# A minibinder interface on a Finegoldia PqqD family protein

A phenylalanine contacted by all three helices of the starting minibinder was the most distinctive residue of this site on a PqqD family protein from Finegoldia. All structures and binding outcomes described here were computed rather than measured.

Target sequence: MKRNKNFLEFIPEVNDKIEFYEKNDLVYLKKKHNHIFDKIAQKMFFTPKESNIKLEGYGSDVFRMIDGKANIIEIGNKLKEKYGDEVEPLYERLSQFIQILYNNDIVKLKKKSE

Starting binder, 78 residues: SVREAILEFNEIFGRPEPYSDEDEKRLFELIAKIYMYWEADEVPFPDSDEAWEKIYAKARKRYEEVKKKLLKAKKAAQ

Backbone model:
């Protein structure tokens, strides 16, 4: 898979509306689906009013490293320092994970002021 | 966006049955996005096809459930 170098320069920041807690050293996210479009999905596709999401394994550590200041390269470096080769291919996996969080409105992505 | 996925799903689903293999594949892809946004209860740290197979298996089961209900509603409206 081709790595997008421009994507790695984004700085993730947890969306203000996301609640989270820790249990057994893992991060759990809570999403409430209260918007009018959420209610349409509940009726049309029988989706739930609330999602509780466990971040498996390294994902919990990545989420803890998301502070609105570090870019994805910097987060990856911290993850590599902690786990070594276990996380390889690091930036492919990390990019996929951050993309998932972004597409599900768990994080926002920003660049340094340009 | 997930909202665009709902719109595209409804457009394809409104076509006459039976659906082509291509349309069936696209309908599943769209439901998988809907499932991830509203229903998934875990996100793995991706490392292999195995990490995603669990998510897609749950999405496939959900697709069959939703498809069954929607086809019943579609026939009732004819």
């Amino acid at each position: 898979m081709k790595r997008n170098k421009n994507f790695l320069e984004f700085i993730p920041e947890v969306n203000d509306k996301i609640e989270f807690y820790e249990k057994n050293d893992l991060v759990y996210l809570k999403k409430k689906h209260n918007h009018i479009f959420d209610k349409i999905a509940q009726k049309m596709f029988f989706t739930p009013k609330e999602s509780n999401i466990k971040l498996e394994g390294y994902g919990s550590d990545v989420f803890r490293m998301i502070d609105g200041k570090a870019n994805i390269i910097e987060i990856g470096n911290k993850l590599k320092e902690k786990y070594g080769d276990e996380v390889e291919p690091l930036y492919e996996r990390l990019s996929q994970f951050i993309q998932i969080l972004y597409n599900n409105d768990i994080v926002k992505l920003k660049k340094k002021s340009e | 966006s997930v909202r665009e996925a709902i719109l595209e799903f409804n457009e394809i689903f409104g076509r006459p049955e039976p659906y082509s293999d291509e349309d069936e594949k696209r309908l599943f892809e769209l439901i998988a996005k809907i499932y991830m946004y509203w229903e998934a209860d875990e996100v793995p740290f991706p490392d292999s096809d195995e990490a995603w197979e669990k998510i897609y298996a749950k999405a496939r089961k959900r697709y069959e459930e939703v498809k069954k209900k929607l086809l019943k509603a579609k026939k009732a409206a004819q």

That residue, target Phe45, lay on a helix with Phe37 and Met44. Elsewhere, the loop after binder helix 2 ran along the target strand bearing Lys54 and reached target Arg93 and Phe97. Each step made several changes to the best design so far, so individual effects could only be inferred.

## Helix 2 and the adjoining loop

The first step was Tyr37Ala/Asp41Ser/Asp47Glu. Binder Tyr37 had packed against target Asn104 and Asp105 and hydrogen-bonded to Asp105. Binder Asp41 had paired with the backbone of target Lys54, and binder Asp47 had formed a salt bridge with target Arg93. With these changes introduced, binding was predicted to weaken. No reliable pose emerged, although alanine could not have supplied tyrosine's ring or hydroxyl.

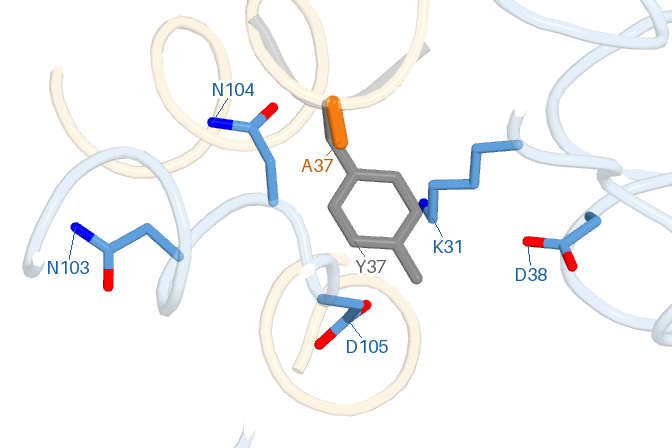
Tyr37Ala is shown with the old side chain gray, the new one orange, and target residues including Lys31, Asn104 and Asp105 blue. Only one of the repeated predictions is pictured each time, with dashes for its possible hydrogen bonds; the text follows the consensus of the predictions, so the two can differ.

Ile6Trp/Phe45Lys replaced an isoleucine touching target Phe45 and the binder's own Phe45, which sat among target Tyr58, Leu79, Leu94 and Phe97. Following these changes, modelled binding was severely impaired. The placement was uncertain, but burying a charged lysine in that hydrophobic pocket would probably be costly.

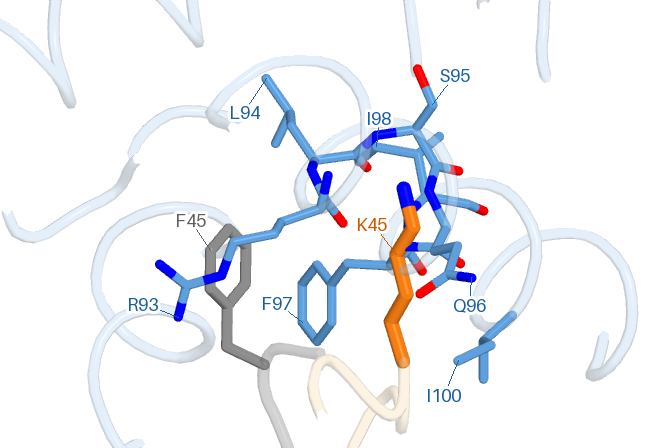
Binder Phe45Lys is overlaid on the earlier pose near target Arg93, Leu94 and Phe97.

In Phe9Tyr/Val43Leu, the original phenylalanine had contacted target Phe45, and the loop valine target Ile53, Leu55 and Phe97. The mutant was expected to bind far less avidly than the start, and had no dependable pose. Leucine lacks valine's β-branching, which may have supported the loop's backbone pairing with target Lys54 and Glu56.

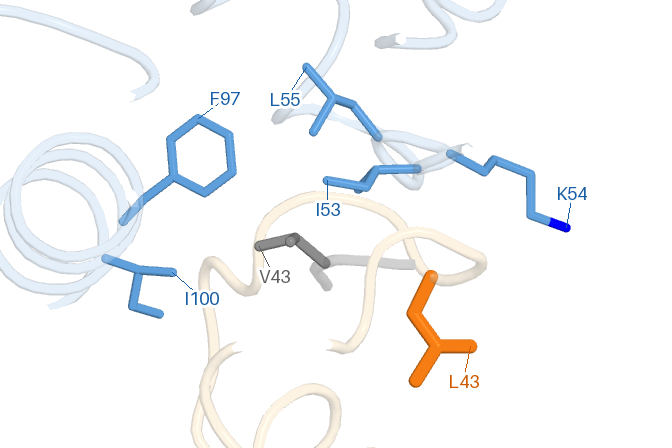
Val43Leu is superimposed on the earlier pose beside target Ile53, Leu55 and Phe97.

Asn10Leu/Glu39His altered a helix 1 asparagine that grazed target Met44 and Phe45, and a helix 2 glutamate resting on target Thr47 and Pro48. In simulations, the variant was predicted to bind less favorably than the start. No trustworthy contacts were available to explain why.

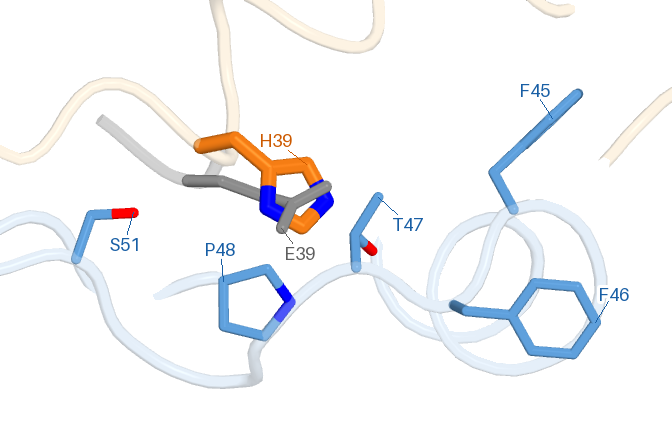
Glu39His appears beside target Phe46, Thr47 and Pro48.

Arg3Glu/Tyr37Asn/Lys67Ile removed an arginine lying against target Phe37, the tyrosine at target Asp105, and a helix 3 lysine without a steady partner. Once these changes were made, predicted binding weakened. The pose was unresolved, but asparagine was plausibly too short to reproduce tyrosine's contacts.

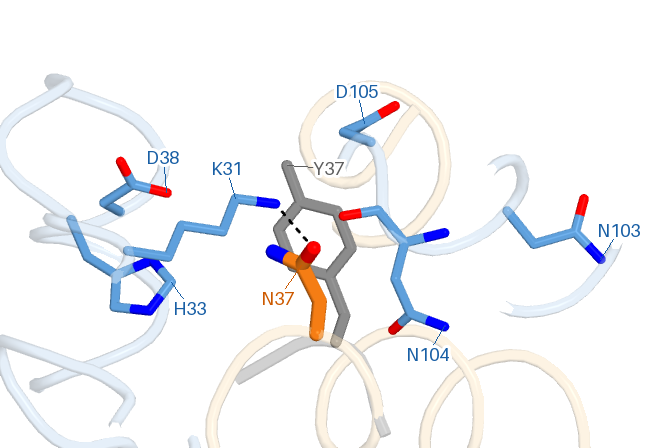
Tyr37Asn is drawn with target His33, Asn104 and Asp105.

Asn10Ala/Tyr37Val/Arg62Gly changed the same tyrosine, the asparagine near target Met44, and an arginine hydrogen-bonded to the backbone of target Phe45 and Phe46. The computed complex showed impaired binding and no settled geometry. Lost aromatic packing or a glycine-loosened helix 3 could have contributed.

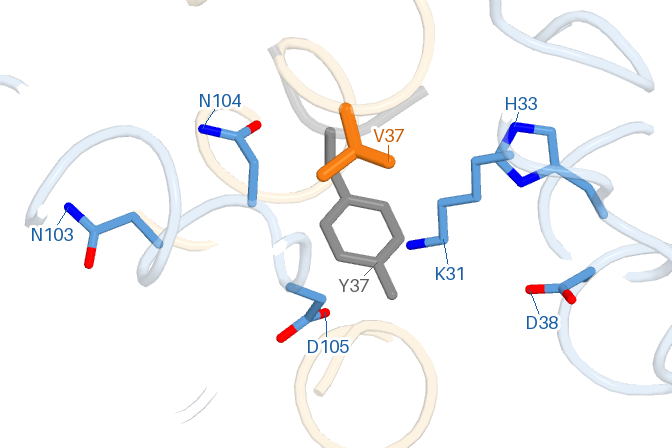
Tyr37Val is shown near target Lys31, Asn104 and Asp105.

Tyr37Trp/Pro46Tyr/Leu70Trp replaced that tyrosine, a loop proline against target Gln96 and Phe97, and a helix 3 leucine on target Phe45. This mutant was expected to bind much less avidly than the start, which remained the best design so far. It could not be placed reliably; the larger rings may have crowded the interface, or the loop may have needed proline's rigidity.

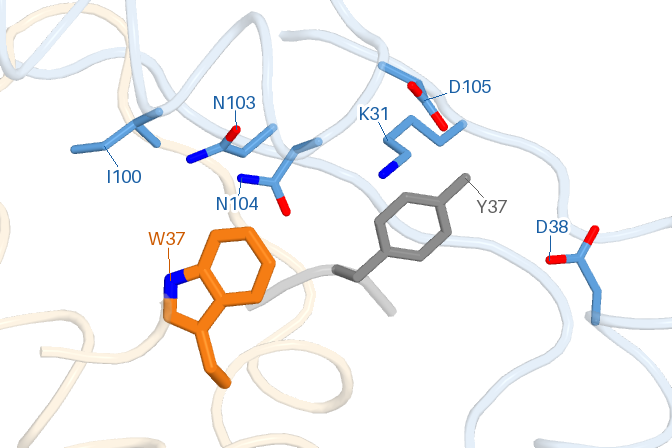
Tyr37Trp is laid onto the earlier pose near target Ile100, Asn104 and Asp105.

## The target's Phe45 helix and Lys54 strand

Asn10Ile/Trp38Tyr/Val43Ile revisited the asparagine near target Met44 and the valine on the target strand. Binder Trp38 had packed among target His33, Asp38, Ala41 and Thr47, hydrogen-bonding to that aspartate. In simulations, the variant was predicted to bind far more favorably and became the best design so far.

Binder Tyr38 preserved tryptophan's contacts, while binder Ile10 settled against target Met44. Binder Ile43 kept the backbone pairing and also reached target Ile100, and binder Pro46 gained packing against target Arg93. Fuller hydrophobic contact was a likely explanation, with isoleucine enlarging position 43 while retaining the β-branching that leucine lacked.

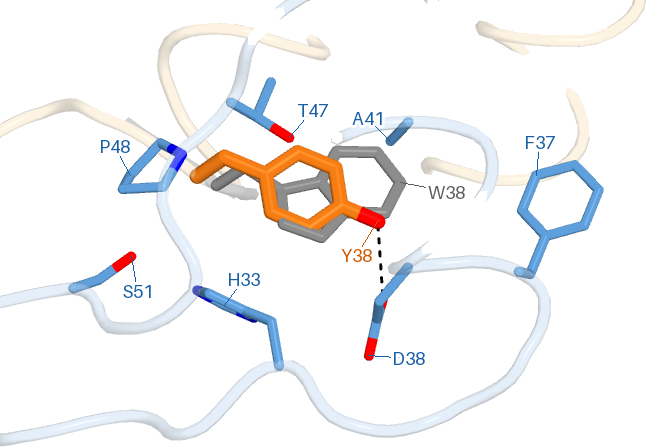
Trp38Tyr is shown among target His33, Asp38, Ala41 and Thr47.

On that background, Ile31Tyr/Arg62Met replaced a helix 2 isoleucine touching target Phe45 and the arginine bonded to the nearby target backbone. With this pair introduced, binding was predicted to improve greatly, and both changes were carried forward. Binder Tyr31 still met target Phe45, whereas Met62 had no consistent target partner. Binder Phe9 gained contact with target Met44, and binder Val66 with target Phe45 and Phe46, although binder Ile6 left target Phe37. Broader nonpolar packing may have outweighed the lost hydrogen bonding.

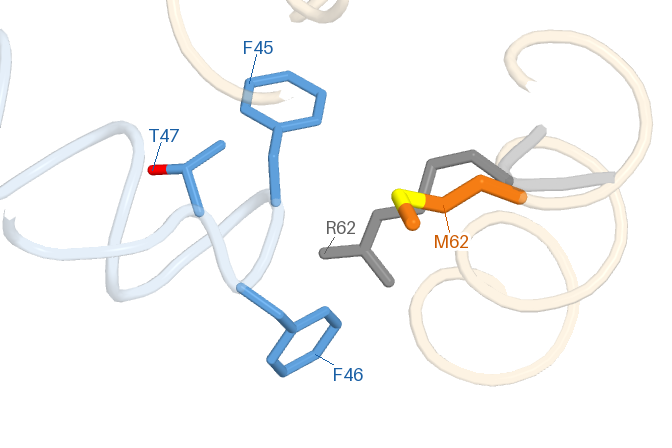
Arg62Met appears with target Phe45, Phe46 and Thr47.

Tyr38Arg/Asp41Tyr/Pro46Trp changed the residues contacting target Asp38, Lys54 and Phe97, respectively. Afterward, modelled binding fell far below that of the best design so far. No credible pose resulted, but arginine might have fitted the aromatic site poorly despite the nearby negative charge, and the loop had again lost its proline.

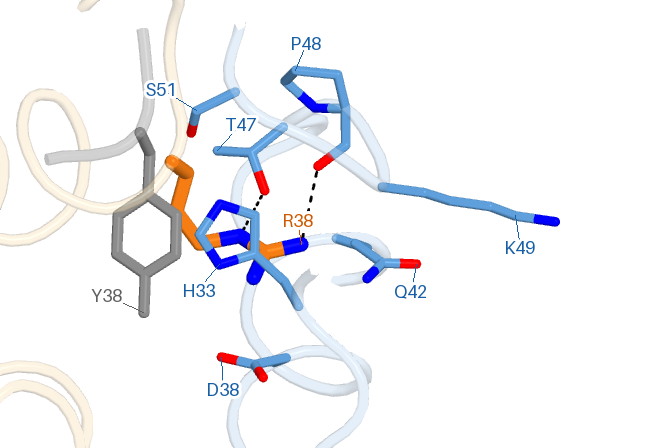
Tyr38Arg is drawn beside target His33, Asp38 and Ser51.

## Polar contacts and the helix 1 face

Tyr37Phe/Glu42Asp/Asp47Glu altered the tyrosine bonded to target Asp105, a glutamate beside the like-charged target Glu56, and the aspartate paired with target Arg93. The mutant was expected to bind less avidly than the best design so far. Binder Phe37 retained ring packing but lost hydrogen bonds to target Asn104 and Asp105. Binder Asp42 stayed near target Glu56, and binder Glu47 only brushed target Arg93. Losing the hydroxyl and the salt bridge probably made these conservative changes costly.

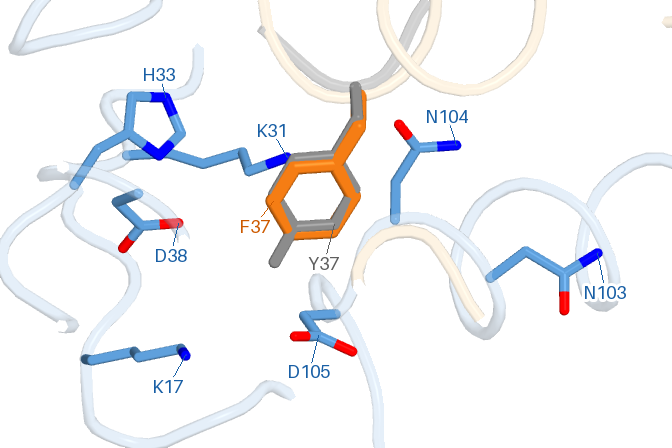
Tyr37Phe is shown with target Lys31, His33, Asn104 and Asp105.

Arg3Trp/Ile6Trp replaced helix 1 residues lying on target Phe37 and Phe45, respectively. In the simulated complex, the variant was predicted to bind much less favorably. Both tryptophans met target Phe37, and binder Trp6 also touched target Ile40 and Phe45. However, binder Leu7 lost target Phe37, and binder Phe9 and Leu70 lost target Met44, suggesting that the bulky rings displaced their neighbors.

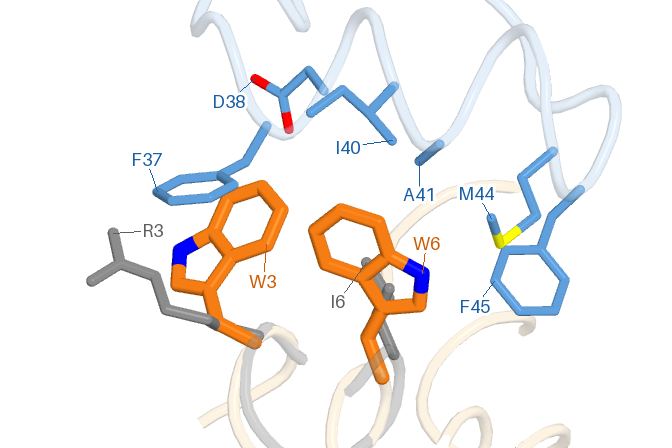
Arg3Trp/Ile6Trp appears beside target Phe37, Ile40, Met44 and Phe45.

Ile6Val/Glu39Gln shortened the same isoleucine on target Phe45 and neutralized the glutamate on target Pro48. When both were introduced, predicted binding weakened. Binder Val6 touched target Phe37 and Phe45, while binder Gln39 contacted target Thr47 and Pro48 and hydrogen-bonded to the target Phe46 backbone. Binder Glu42 lost its packing against target Glu56. These contacts, mostly gains, did not explain the decline.

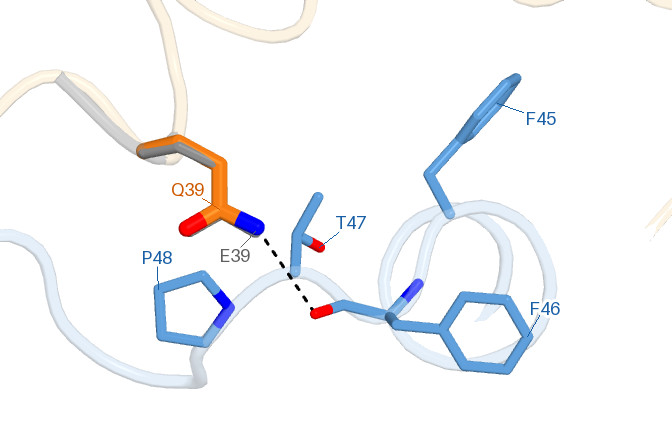
Glu39Gln is drawn near target Phe46, Thr47 and Pro48.

## The strand-pairing loop and its flanks

Met36Gln/Ile43Lys replaced a methionine skimming target Ile100 and Asn104, and the isoleucine among target Ile53, Leu55, Phe97 and Ile100. Following these changes, computed binding was impaired. Both new side chains hydrogen-bonded to target Asn104, but binder Tyr37 lost its backbone bond to that residue, and binder Lys43 no longer touched target Phe97. The new polar contacts apparently did not compensate for putting a charge in a hydrophobic site.

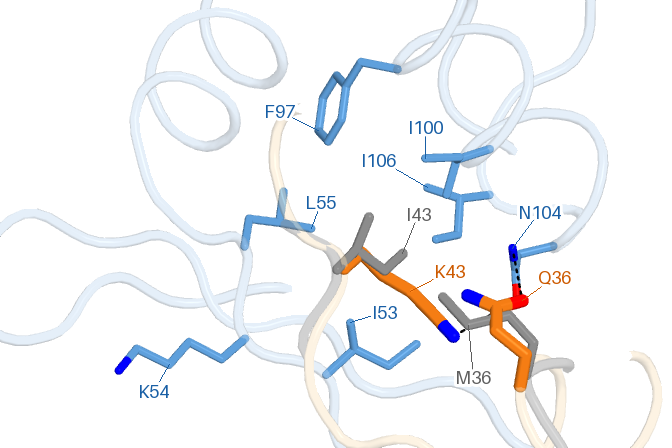
Met36Gln/Ile43Lys is shown with target Ile53, Phe97, Ile100 and Asn104.

Ile10Gln/Met36Asn/Asp41Phe changed the isoleucine on target Met44, the same peripheral methionine, and the aspartate paired with target Lys54. The mutant was expected to bind far less avidly. Binder Gln10 and Phe41 kept those contacts, and Asn36 grazed target Asn104. Binder Tyr37 gained packing against target Lys31 but lost target His33 and its backbone bond to target Asn104. That shift and a more polar position 10 may have contributed, though the contacts hardly explained so large a loss.

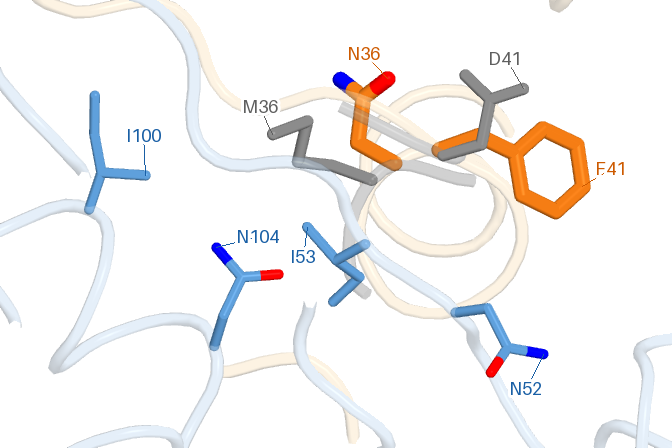
Met36Asn/Asp41Phe appears near target Asn52, Ile53, Ile100 and Asn104.

Arg3Glu/Ile43Glu/Leu70Lys replaced residues contacting target Phe37, the target patch around Leu55, and target Met44 and Phe45, respectively. In simulations, the variant was predicted to bind far less favorably and lacked a reliable pose. The new charges at binder positions 43 and 70 probably suited these nonpolar surfaces poorly.

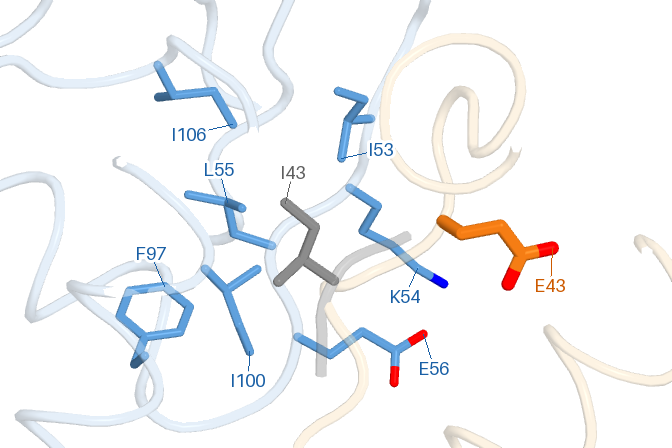
Ile43Glu is overlaid on the earlier pose among target Ile53, Leu55, Phe97 and Ile100.

Tyr38Gln/Glu42Gln/Pro46Tyr altered the ring beside target His33, the acid near target Glu56, and the proline on target Phe97. With these changes in place, binding was predicted to weaken sharply. The geometry was uncertain, but losing the ring and the proline plausibly outweighed any relief of charge repulsion.

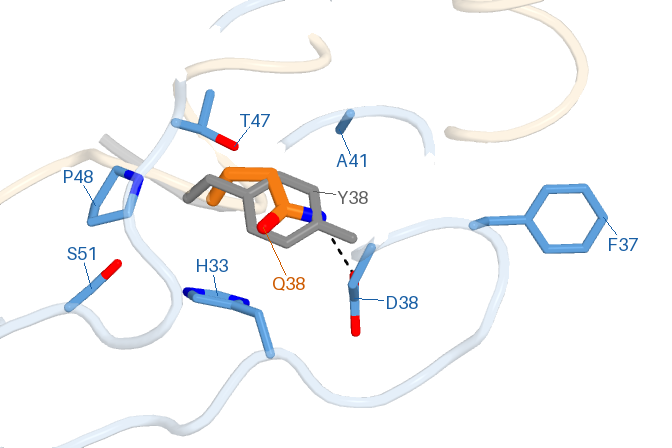
Tyr38Gln is drawn among target His33, Asp38, Ala41 and Thr47.

Ile34Trp/Glu39Ile/Ala40Asn replaced an isoleucine on target Phe45, the glutamate on target Pro48, and an alanine just reaching target Asn52 and Ile53. The modelled complex showed greatly impaired binding. Binder Trp34 added target Ala41, binder Ile39 moved to target Thr47, and binder Asn40 remained peripheral. Binder Arg3 gained target His35, but binder Asp47 lost packing against target Arg93, hinting that added bulk had shifted the binder.

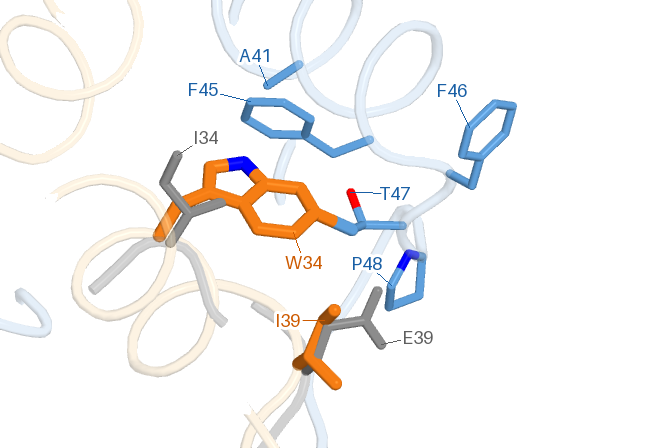
Ile34Trp/Glu39Ile is shown beside target Ala41, Phe45, Thr47 and Pro48.

## The whole interface

The best design overall carried Asn10Ile/Ile31Tyr/Trp38Tyr/Val43Ile/Arg62Met and was predicted to bind far better than the start.

Final binder sequence: SVREAILEFIEIFGRPEPYSDEDEKRLFELYAKIYMYYEADEIPFPDSDEAWEKIYAKARKMYEEVKKKLLKAKKAAQ

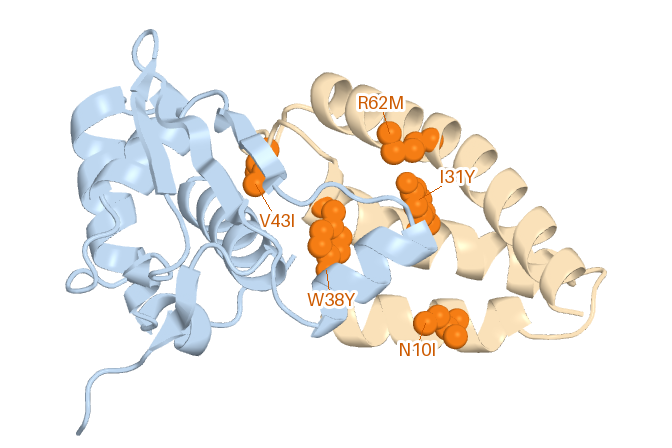
The final complex is shown with the target pale blue, the binder pale orange, and side chains differing from the start as orange spheres.

The predictions favored a close-fitting hydrophobic surface around target Met44, Phe45 and Phe46, supplied by binder Ile6, Phe9, Ile10, Tyr31, Ile34, Val66 and Leu70. On binder helix 2, they favored hydrogen-bonding aromatic residues, with Tyr37 facing target Asp105 and Tyr38 facing target Asp38. The preferred binder loop paired its backbone with the target strand and presented a β-branched, nonpolar Ile43, an aromatic Phe45, a rigid Pro46 and a short, acidic Asp47 for target Arg93.

Although no change was tested alone, the predictions argued against charges at binder positions 43, 45 and 70, tryptophan at 6 or 34, nonaromatic residues at 38, and replacement of Tyr37 or Pro46. They favored added packing that left the central contacts in place.